Substitutions in a minibinder against a PadR family regulator

The target was a PadR family transcriptional regulator from Micromonosporaceae.

Target sequence: MVLDDVLLALLGGRDSSAWELRQRHDEIFGSARRMDIVRVMAAVTRLERSGFLRVDAAVPARMASGNRRTCSLTAAGRQRQRAWLCDLTPEVSIEDVYVRGMLAVEAADEATFDTFVRNGLAVTRARMLALGDDAAGAAAVTRAKAAFERETVRALAMWLHQLPDHRYPRSAAG

Starting binder: NDYEKEFREFLKSFRKYLKKFRKLKKKIKREGATEETRRELRELKDTLRLFWKHFQLFPKSDDEEYLEALREFKEAQREID

Folding the sequences together gives this model.
């Protein structure tokens, strides 16, 4: 489930309650359609049962700081988070790369972020090669579709090249 | 501060779903059930059970807002069962 991996990705950056996860999701992907808290709570429950996150259960009689319960990744959750962000094949959609890229900027450690960018650029190169030189014999719709895809892949590659500057505002030249 | 805001928004959402559940029960009682309304009722019951599970993650309190919420959750549990 994509929501489950999005939440694990966010937890990679910091521990969060279910409500914080919902808010962080909406801040990244837009507030016009808020994520339903019920979907987030269901995903948290599912991920906890599967061993990918832990909810710090309040000692009912005591709270040292009065803080609400937060979710944190288990070792298995961290492994799944890193793998999902970086598991990019040529079949992954442009939109999926964008979603993972936004999460990598927000919440991945530096090694995972660097691996994501490297793998993302490799996907764009593979897709450009697969689009190749279409023979003049292809149908007009097929040629137009390939042209649109080529421009889209080019834009994704440019965005991926720029992503480190967005993540680390002082450029590599600094 | 962030805890209190989170708890109040949590309760607001719970109360919204509880209201939907009660309206649907009333509609079913008056008009009879359909396949769609039976499915919707099951989904609302599961949602309310999920709210109860997550309510237990908030610290217990003698605060009137908390105690009122607890009474509402216990009432909802009886209505689900």
């Amino acid at each position: 489930m994509v929501l489950d991996d999005v939440l694990l990705a966010l937890l990679g950056g910091r521990d969060s309650s279910a409500w914080e996860l919902r808010q962080r999701h909406d801040e990244i992907f837009g507030s016009a359609r808020r994520m339903d808290i019920v979907r987030v709570m269901a995903a948290v429950t599912r991920l906890e049962r599967s061993g990918f996150l832990r909810v710090d259960a309040a000692v009912p009689a005591r709270m040292a700081s009065g803080n609400r319960r937060t979710c944190s990744l288990t070792a298995a959750g961290r492994q799944r988070q890193r793998a999902w962000l970086c598991d990019l094949t040529p079949e992954v959609s442009i939109e999926d790369v964008y979603v993972r890229g936004m999460l990598a900027v927000e919440a991945a450690d530096e090694a995972t972020f660097d691996t994501f960018v490297r793998n993302g650029l490799a996907v764009t190169r593979a897709r450009m090669l697969a689009l190749g030189d279409d023979a003049a014999g292809a149908a007009a719709v097929t040629r137009a579709k390939a042209a649109f895809e080529r421009e889209t892949v080019r834009a994704l590659a440019m965005w991926l090249h720029q992503l480190p500057d967005h993540r680390y505002p002082r450029s590599a030249a600094g | 501060n962030d805890y209190e805001k989170e708890f109040r928004e949590f309760l607001k959402s719970f109360r919204k779903y509880l209201k939907k559940f009660r309206k649907l029960k009333k509609k079913i009682k008056r008009e009879g059930a359909t396949e769609e309304t039976r499915r919707e009722l099951r989904e609302l019951k599961d949602t309310l059970r999920l709210f109860w599970k997550h309510f237990q993650l908030f610290p217990k309190s003698d605060d009137e807002e908390y105690l009122e919420a607890l009474r509402e959750f216990k009432e909802a549990q009886r209505e689900i069962d």

All structures and binding effects described here came from computation, not measurement.

1. After proline 59 to valine and lysine 60 to tyrosine, the binder was predicted to hold the target more loosely than the starting design, which remained the incumbent. In a binder loop, Val59 rested against target Asn67, which proline had only grazed, and binder Tyr3 gained contact with target Gly66. Neither residue at position 60 had a lasting partner. These contacts did not explain the loss.

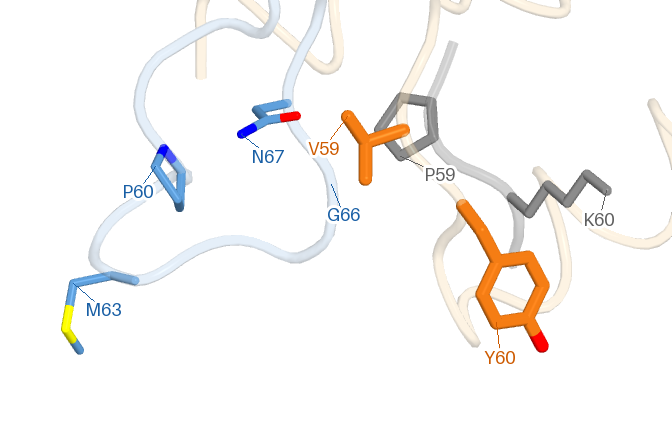
Proline 59 to valine and lysine 60 to tyrosine, with old side chains gray, new ones orange, and target Pro60, Met63, Gly66 and Asn67 blue. Here and below, any dashes link polar atoms that lie close in one sampled model; only those that persist from model to model count as bonds in the text.

2. With tyrosine 3 to phenylalanine, binding was expected to stay about level with the incumbent. Without its hydroxyl, this first-helix ring went from brushing target Arg68 to lying against it. The closer contact brought no clear benefit, and Tyr3 stayed.

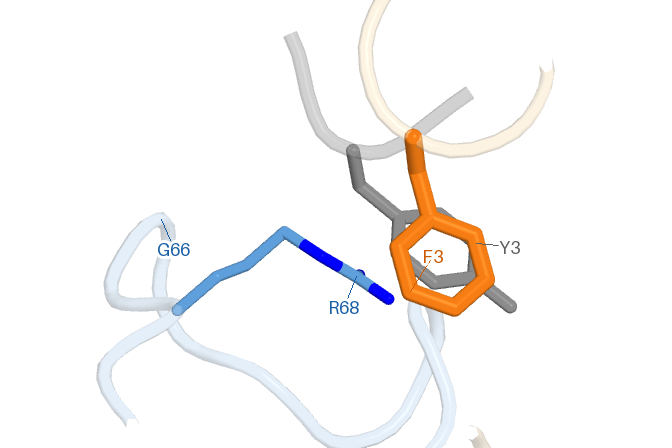
Tyrosine 3 to phenylalanine, with target Gly66 and Arg68.

3. Carrying aspartate 2 to asparagine and leucine 50 to phenylalanine, the binder was predicted to bind far less readily. Asp2 had only skimmed target Arg68, whereas Leu50, in the second helix, had nestled against target Met41 and Ala42. The variant could not be placed reliably and was dropped. The larger ring may have crowded the target helix, but neither substitution was tested alone.

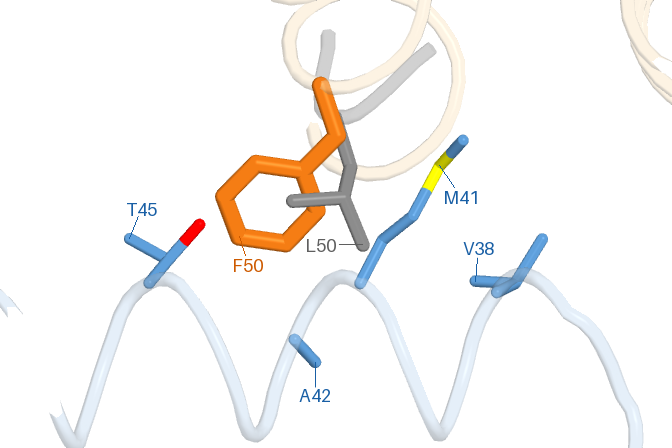
Leucine 50 to phenylalanine, with target Val38, Met41, Ala42 and Thr45.

4. The lysine 60 to threonine variant showed essentially unchanged predicted binding. Neither side chain engaged the target consistently, which suggested that this loop charge mattered little. The incumbent kept Lys60.

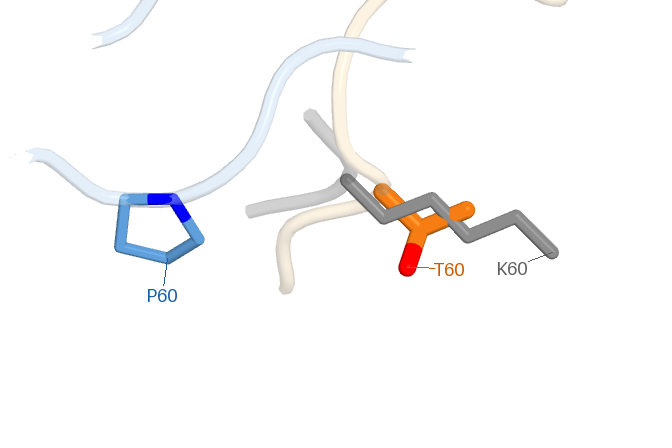
Lysine 60 to threonine, with target Pro60.

5. After aspartate 2 to asparagine and phenylalanine 10 to tyrosine, the modelled binder held on far more loosely than the incumbent. Asn2 had no stable partner, and Tyr10, in the first helix, leaned on target Met41 as phenylalanine had. Burying a hydroxyl there may have been costly, but the contacts did not account for so large a loss. Both substitutions were discarded.

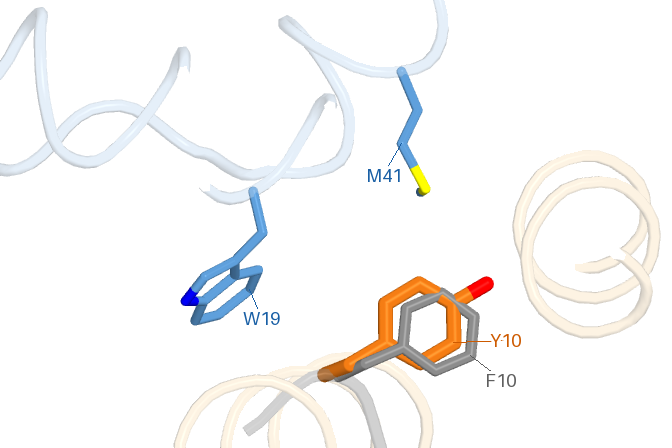
Phenylalanine 10 to tyrosine, with target Trp19 and Met41.

6. With histidine 54 to leucine, binding was expected to decrease sharply. His54, in the second helix, had pressed against target Met41 and Val44 and hydrogen-bonded to the target's Thr45 and Met41 backbone. The leucine variant gave no dependable bound structure and was set aside. A branched side chain may have fitted poorly where a flat ring had sat.

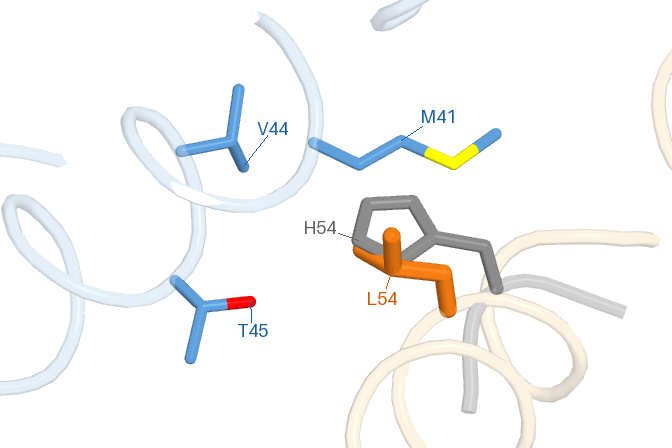
Histidine 54 to leucine, with target Met41, Val44 and Thr45.

7. Given leucine 50 to lysine, the binder was predicted to bind much less readily. Its position on the target became uncertain, and Leu50 stayed. The nonpolar surface that leucine had covered, target Met41 and Ala42, probably offered nothing to compensate for burying a charge.

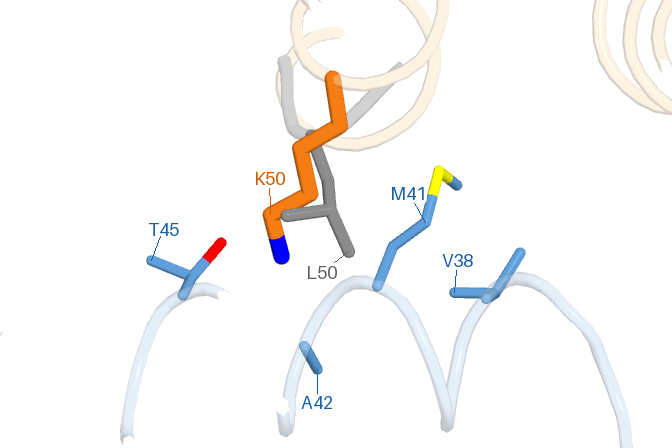
Leucine 50 to lysine, with target Val38, Met41, Ala42 and Thr45.

8. The histidine 54 to phenylalanine variant showed better predicted binding and became the incumbent. Phe54 gave up histidine's hydrogen bonds, kept the contacts with target Met41 and Val44, and also reached target Ala18. Together with round 6, this suggested that the site rewarded an aromatic ring, and that hydrophobicity alone was not enough.

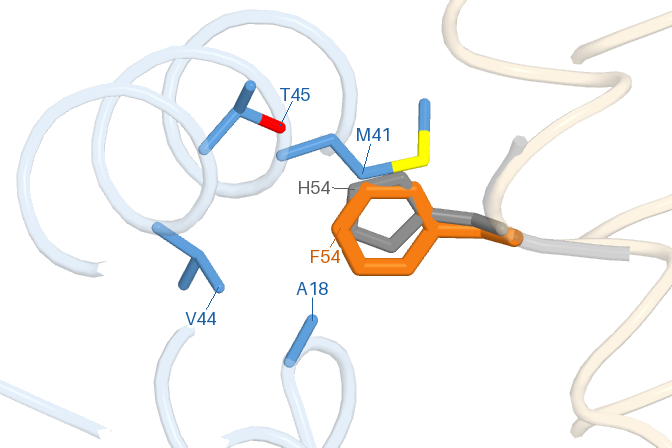
Histidine 54 to phenylalanine, with target Ala18, Met41, Val44 and Thr45.

9. After tyrosine 3 to aspartate and leucine 57 to glutamine, the binder's computed hold was looser than the incumbent's. Asp3 formed a salt bridge with target Arg68, where tyrosine had only brushed target Asn67. Late in the second helix, Gln57 kept leucine's contact with target Arg69 but lost target Val55, and binder Leu50 parted from target Thr45. Lost nonpolar packing may have outweighed the new ion pair. Neither substitution was kept.

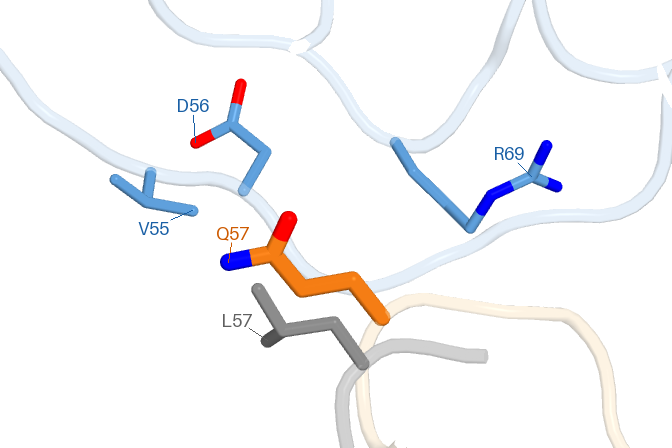
Leucine 57 to glutamine, with target Val55, Asp56 and Arg69.

10. With glutamate 6 to lysine, binding was expected to fall far below that of the incumbent. Both side chains at this first-helix position lay against target Trp19, which binder Phe10 now also reached, so packing did not explain the drop. Lysine may have been repelled by target Arg68, the salt-bridge partner of Glu6 in the starting design. Glu6 was retained.

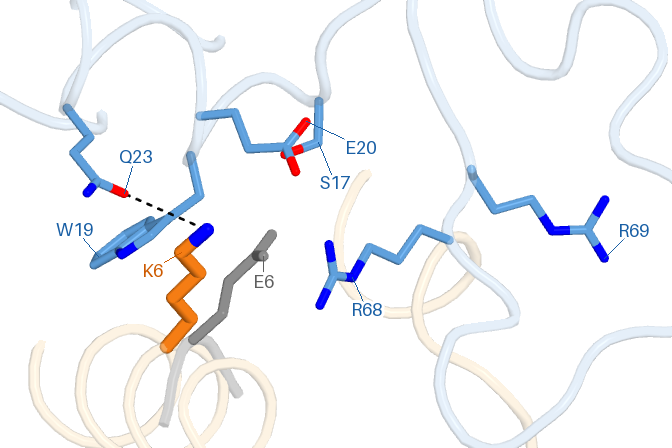
Glutamate 6 to lysine, with target Ser17, Trp19, Glu20, Gln23, Arg68 and Arg69.

11. Carrying serine 13 to alanine, the binder was predicted to bind much as before. Both small side chains made only glancing contact with target Ile37 from the first helix, so the hydroxyl seemed to matter little. Ser13 stayed.

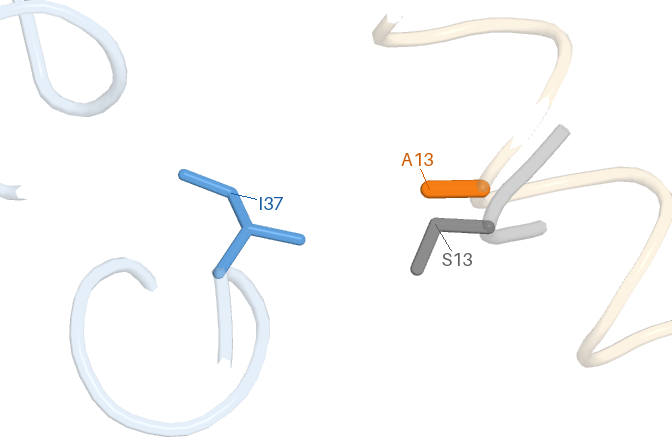
Serine 13 to alanine, with target Ile37.

12. The variant with glutamate 6 to tryptophan and proline 59 to glutamine showed poorer predicted binding. Trp6 kept the contact with target Trp19 and spread onto target Glu20 and Gln23. Binder Phe10, Phe54 and Phe58 also met Trp19, while binder Glu9 left it. Pro59 had rested on target Asn67, but Gln59 merely grazed target Pro60. Losing the negative charge or the rigid proline may have cost more than the added packing returned, and the pair was dropped.

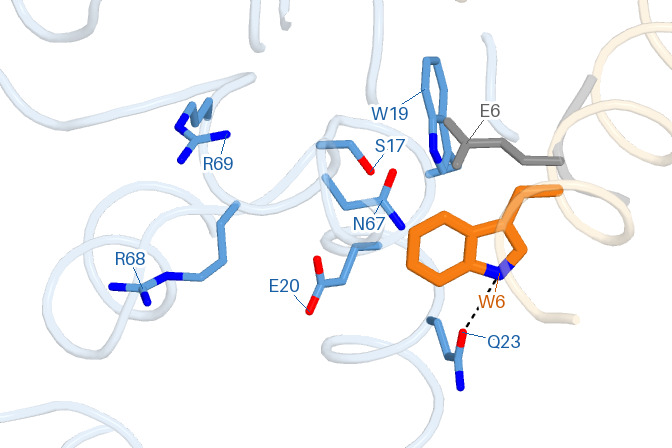
Glutamate 6 to tryptophan, with target residues including Trp19, Glu20, Gln23 and Arg68.

13. After phenylalanine 54 to arginine, the binder was predicted to hold on far more loosely. No reliable bound arrangement emerged, and Phe54 was kept. A flexible, charged side chain probably suited neither the shape nor the nonpolar character of the site the ring had filled among target Ala18, Met41 and Val44.

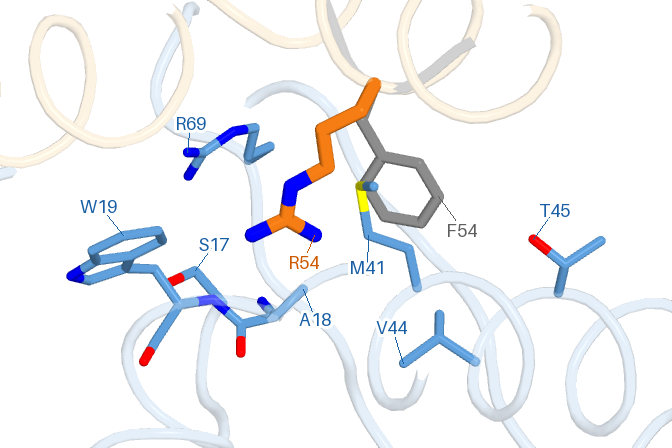
Phenylalanine 54 to arginine, with the variant overlaid on the earlier design's pose beside target residues including Ala18, Met41 and Val44.

14. With glutamate 9 to glycine and threonine 47 to alanine, binding was expected to increase, and this variant became the incumbent. In the first helix, Gly9 gave up most of glutamate's contact with target Trp19. In the second, Ala47 sat against target Val38 as threonine had. Binder Phe51 gained target Ile37, binder Leu50 lost target Thr45, and binder Glu6 came near the like charge of target Glu20. Smaller side chains may have let the helices settle more favorably, but neither substitution could be credited alone.

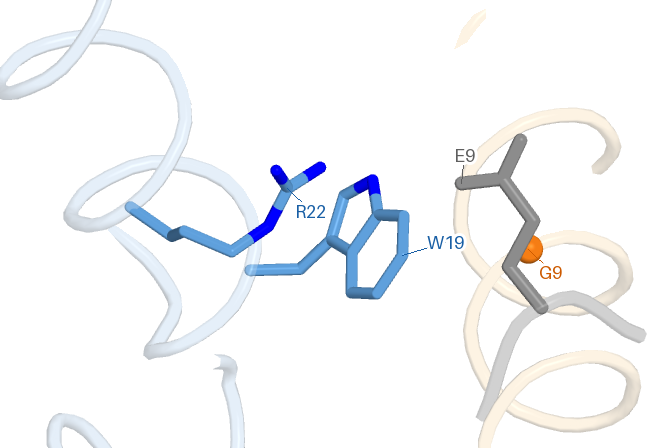
Glutamate 9 to glycine, with target Trp19 and Arg22.

15. Given aspartate 2 to leucine and phenylalanine 10 to arginine, the binder was predicted to bind far less readily. Leu2 lost aspartate's faint contact with target Arg68. Phe10 had lightly touched target Trp19 and Met41, but the binder now docked differently, with Arg10 forming salt bridges to target Asp87 and Glu91 near the like charge of target Arg100. A polar side chain may have been unwelcome at the original site, though its effect was not isolated. Neither substitution was kept.

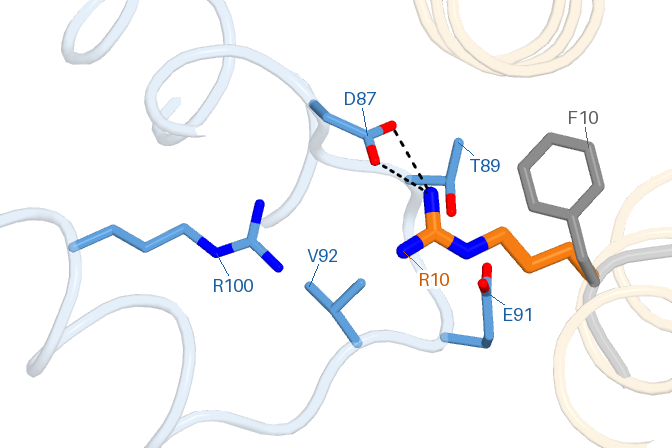
Phenylalanine 10 to arginine, with the old binder overlaid on the new pose beside target residues including Asp87, Glu91 and Arg100.

The best design came from round 14 and combined glutamate 9 to glycine, threonine 47 to alanine and histidine 54 to phenylalanine. It was predicted to bind far better than the starting design, and its interface was modelled with confidence.

Final binder: NDYEKEFRGFLKSFRKYLKKFRKLKKKIKREGATEETRRELRELKDALRLFWKFFQLFPKSDDEEYLEALREFKEAQREID

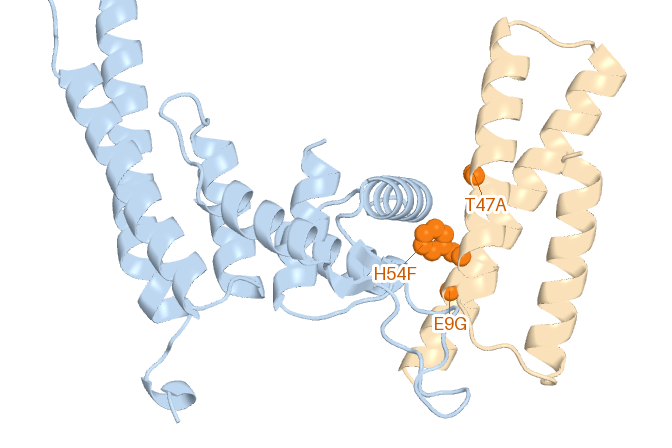
The whole final complex, with the target pale blue, the binder pale orange and side chains that differ from the start as orange spheres.

The predictions favored a nonpolar face on the binder's second helix, laid against the target helix bearing Val38 and Met41. Position 54 did best with an aromatic phenylalanine reaching target Ala18, Met41 and Val44, and position 50 with leucine over target Met41 and Ala42. Binder Phe51 covered target Ile37, Val38 and Met41, while binder Leu57 met target Val55. Small residues at positions 9 and 47 were favored as a pair.

Around that core, the predictions favored an acidic residue at position 6, where glutamate lay on target Trp19, hydrogen-bonded to target Ser17 and paired with target Arg68. Binder Tyr17 hydrogen-bonded to target Asp36 and binder Lys53 paired with target Glu48, though these, like Phe51, were never varied.

The predictions strongly disfavored positive charge at positions 6, 50 and 54, and leucine at 54. Polar replacements at 10 or 57, phenylalanine at 50 and changes to Asp2 or Pro59 also accompanied losses, but were only tested alongside another substitution.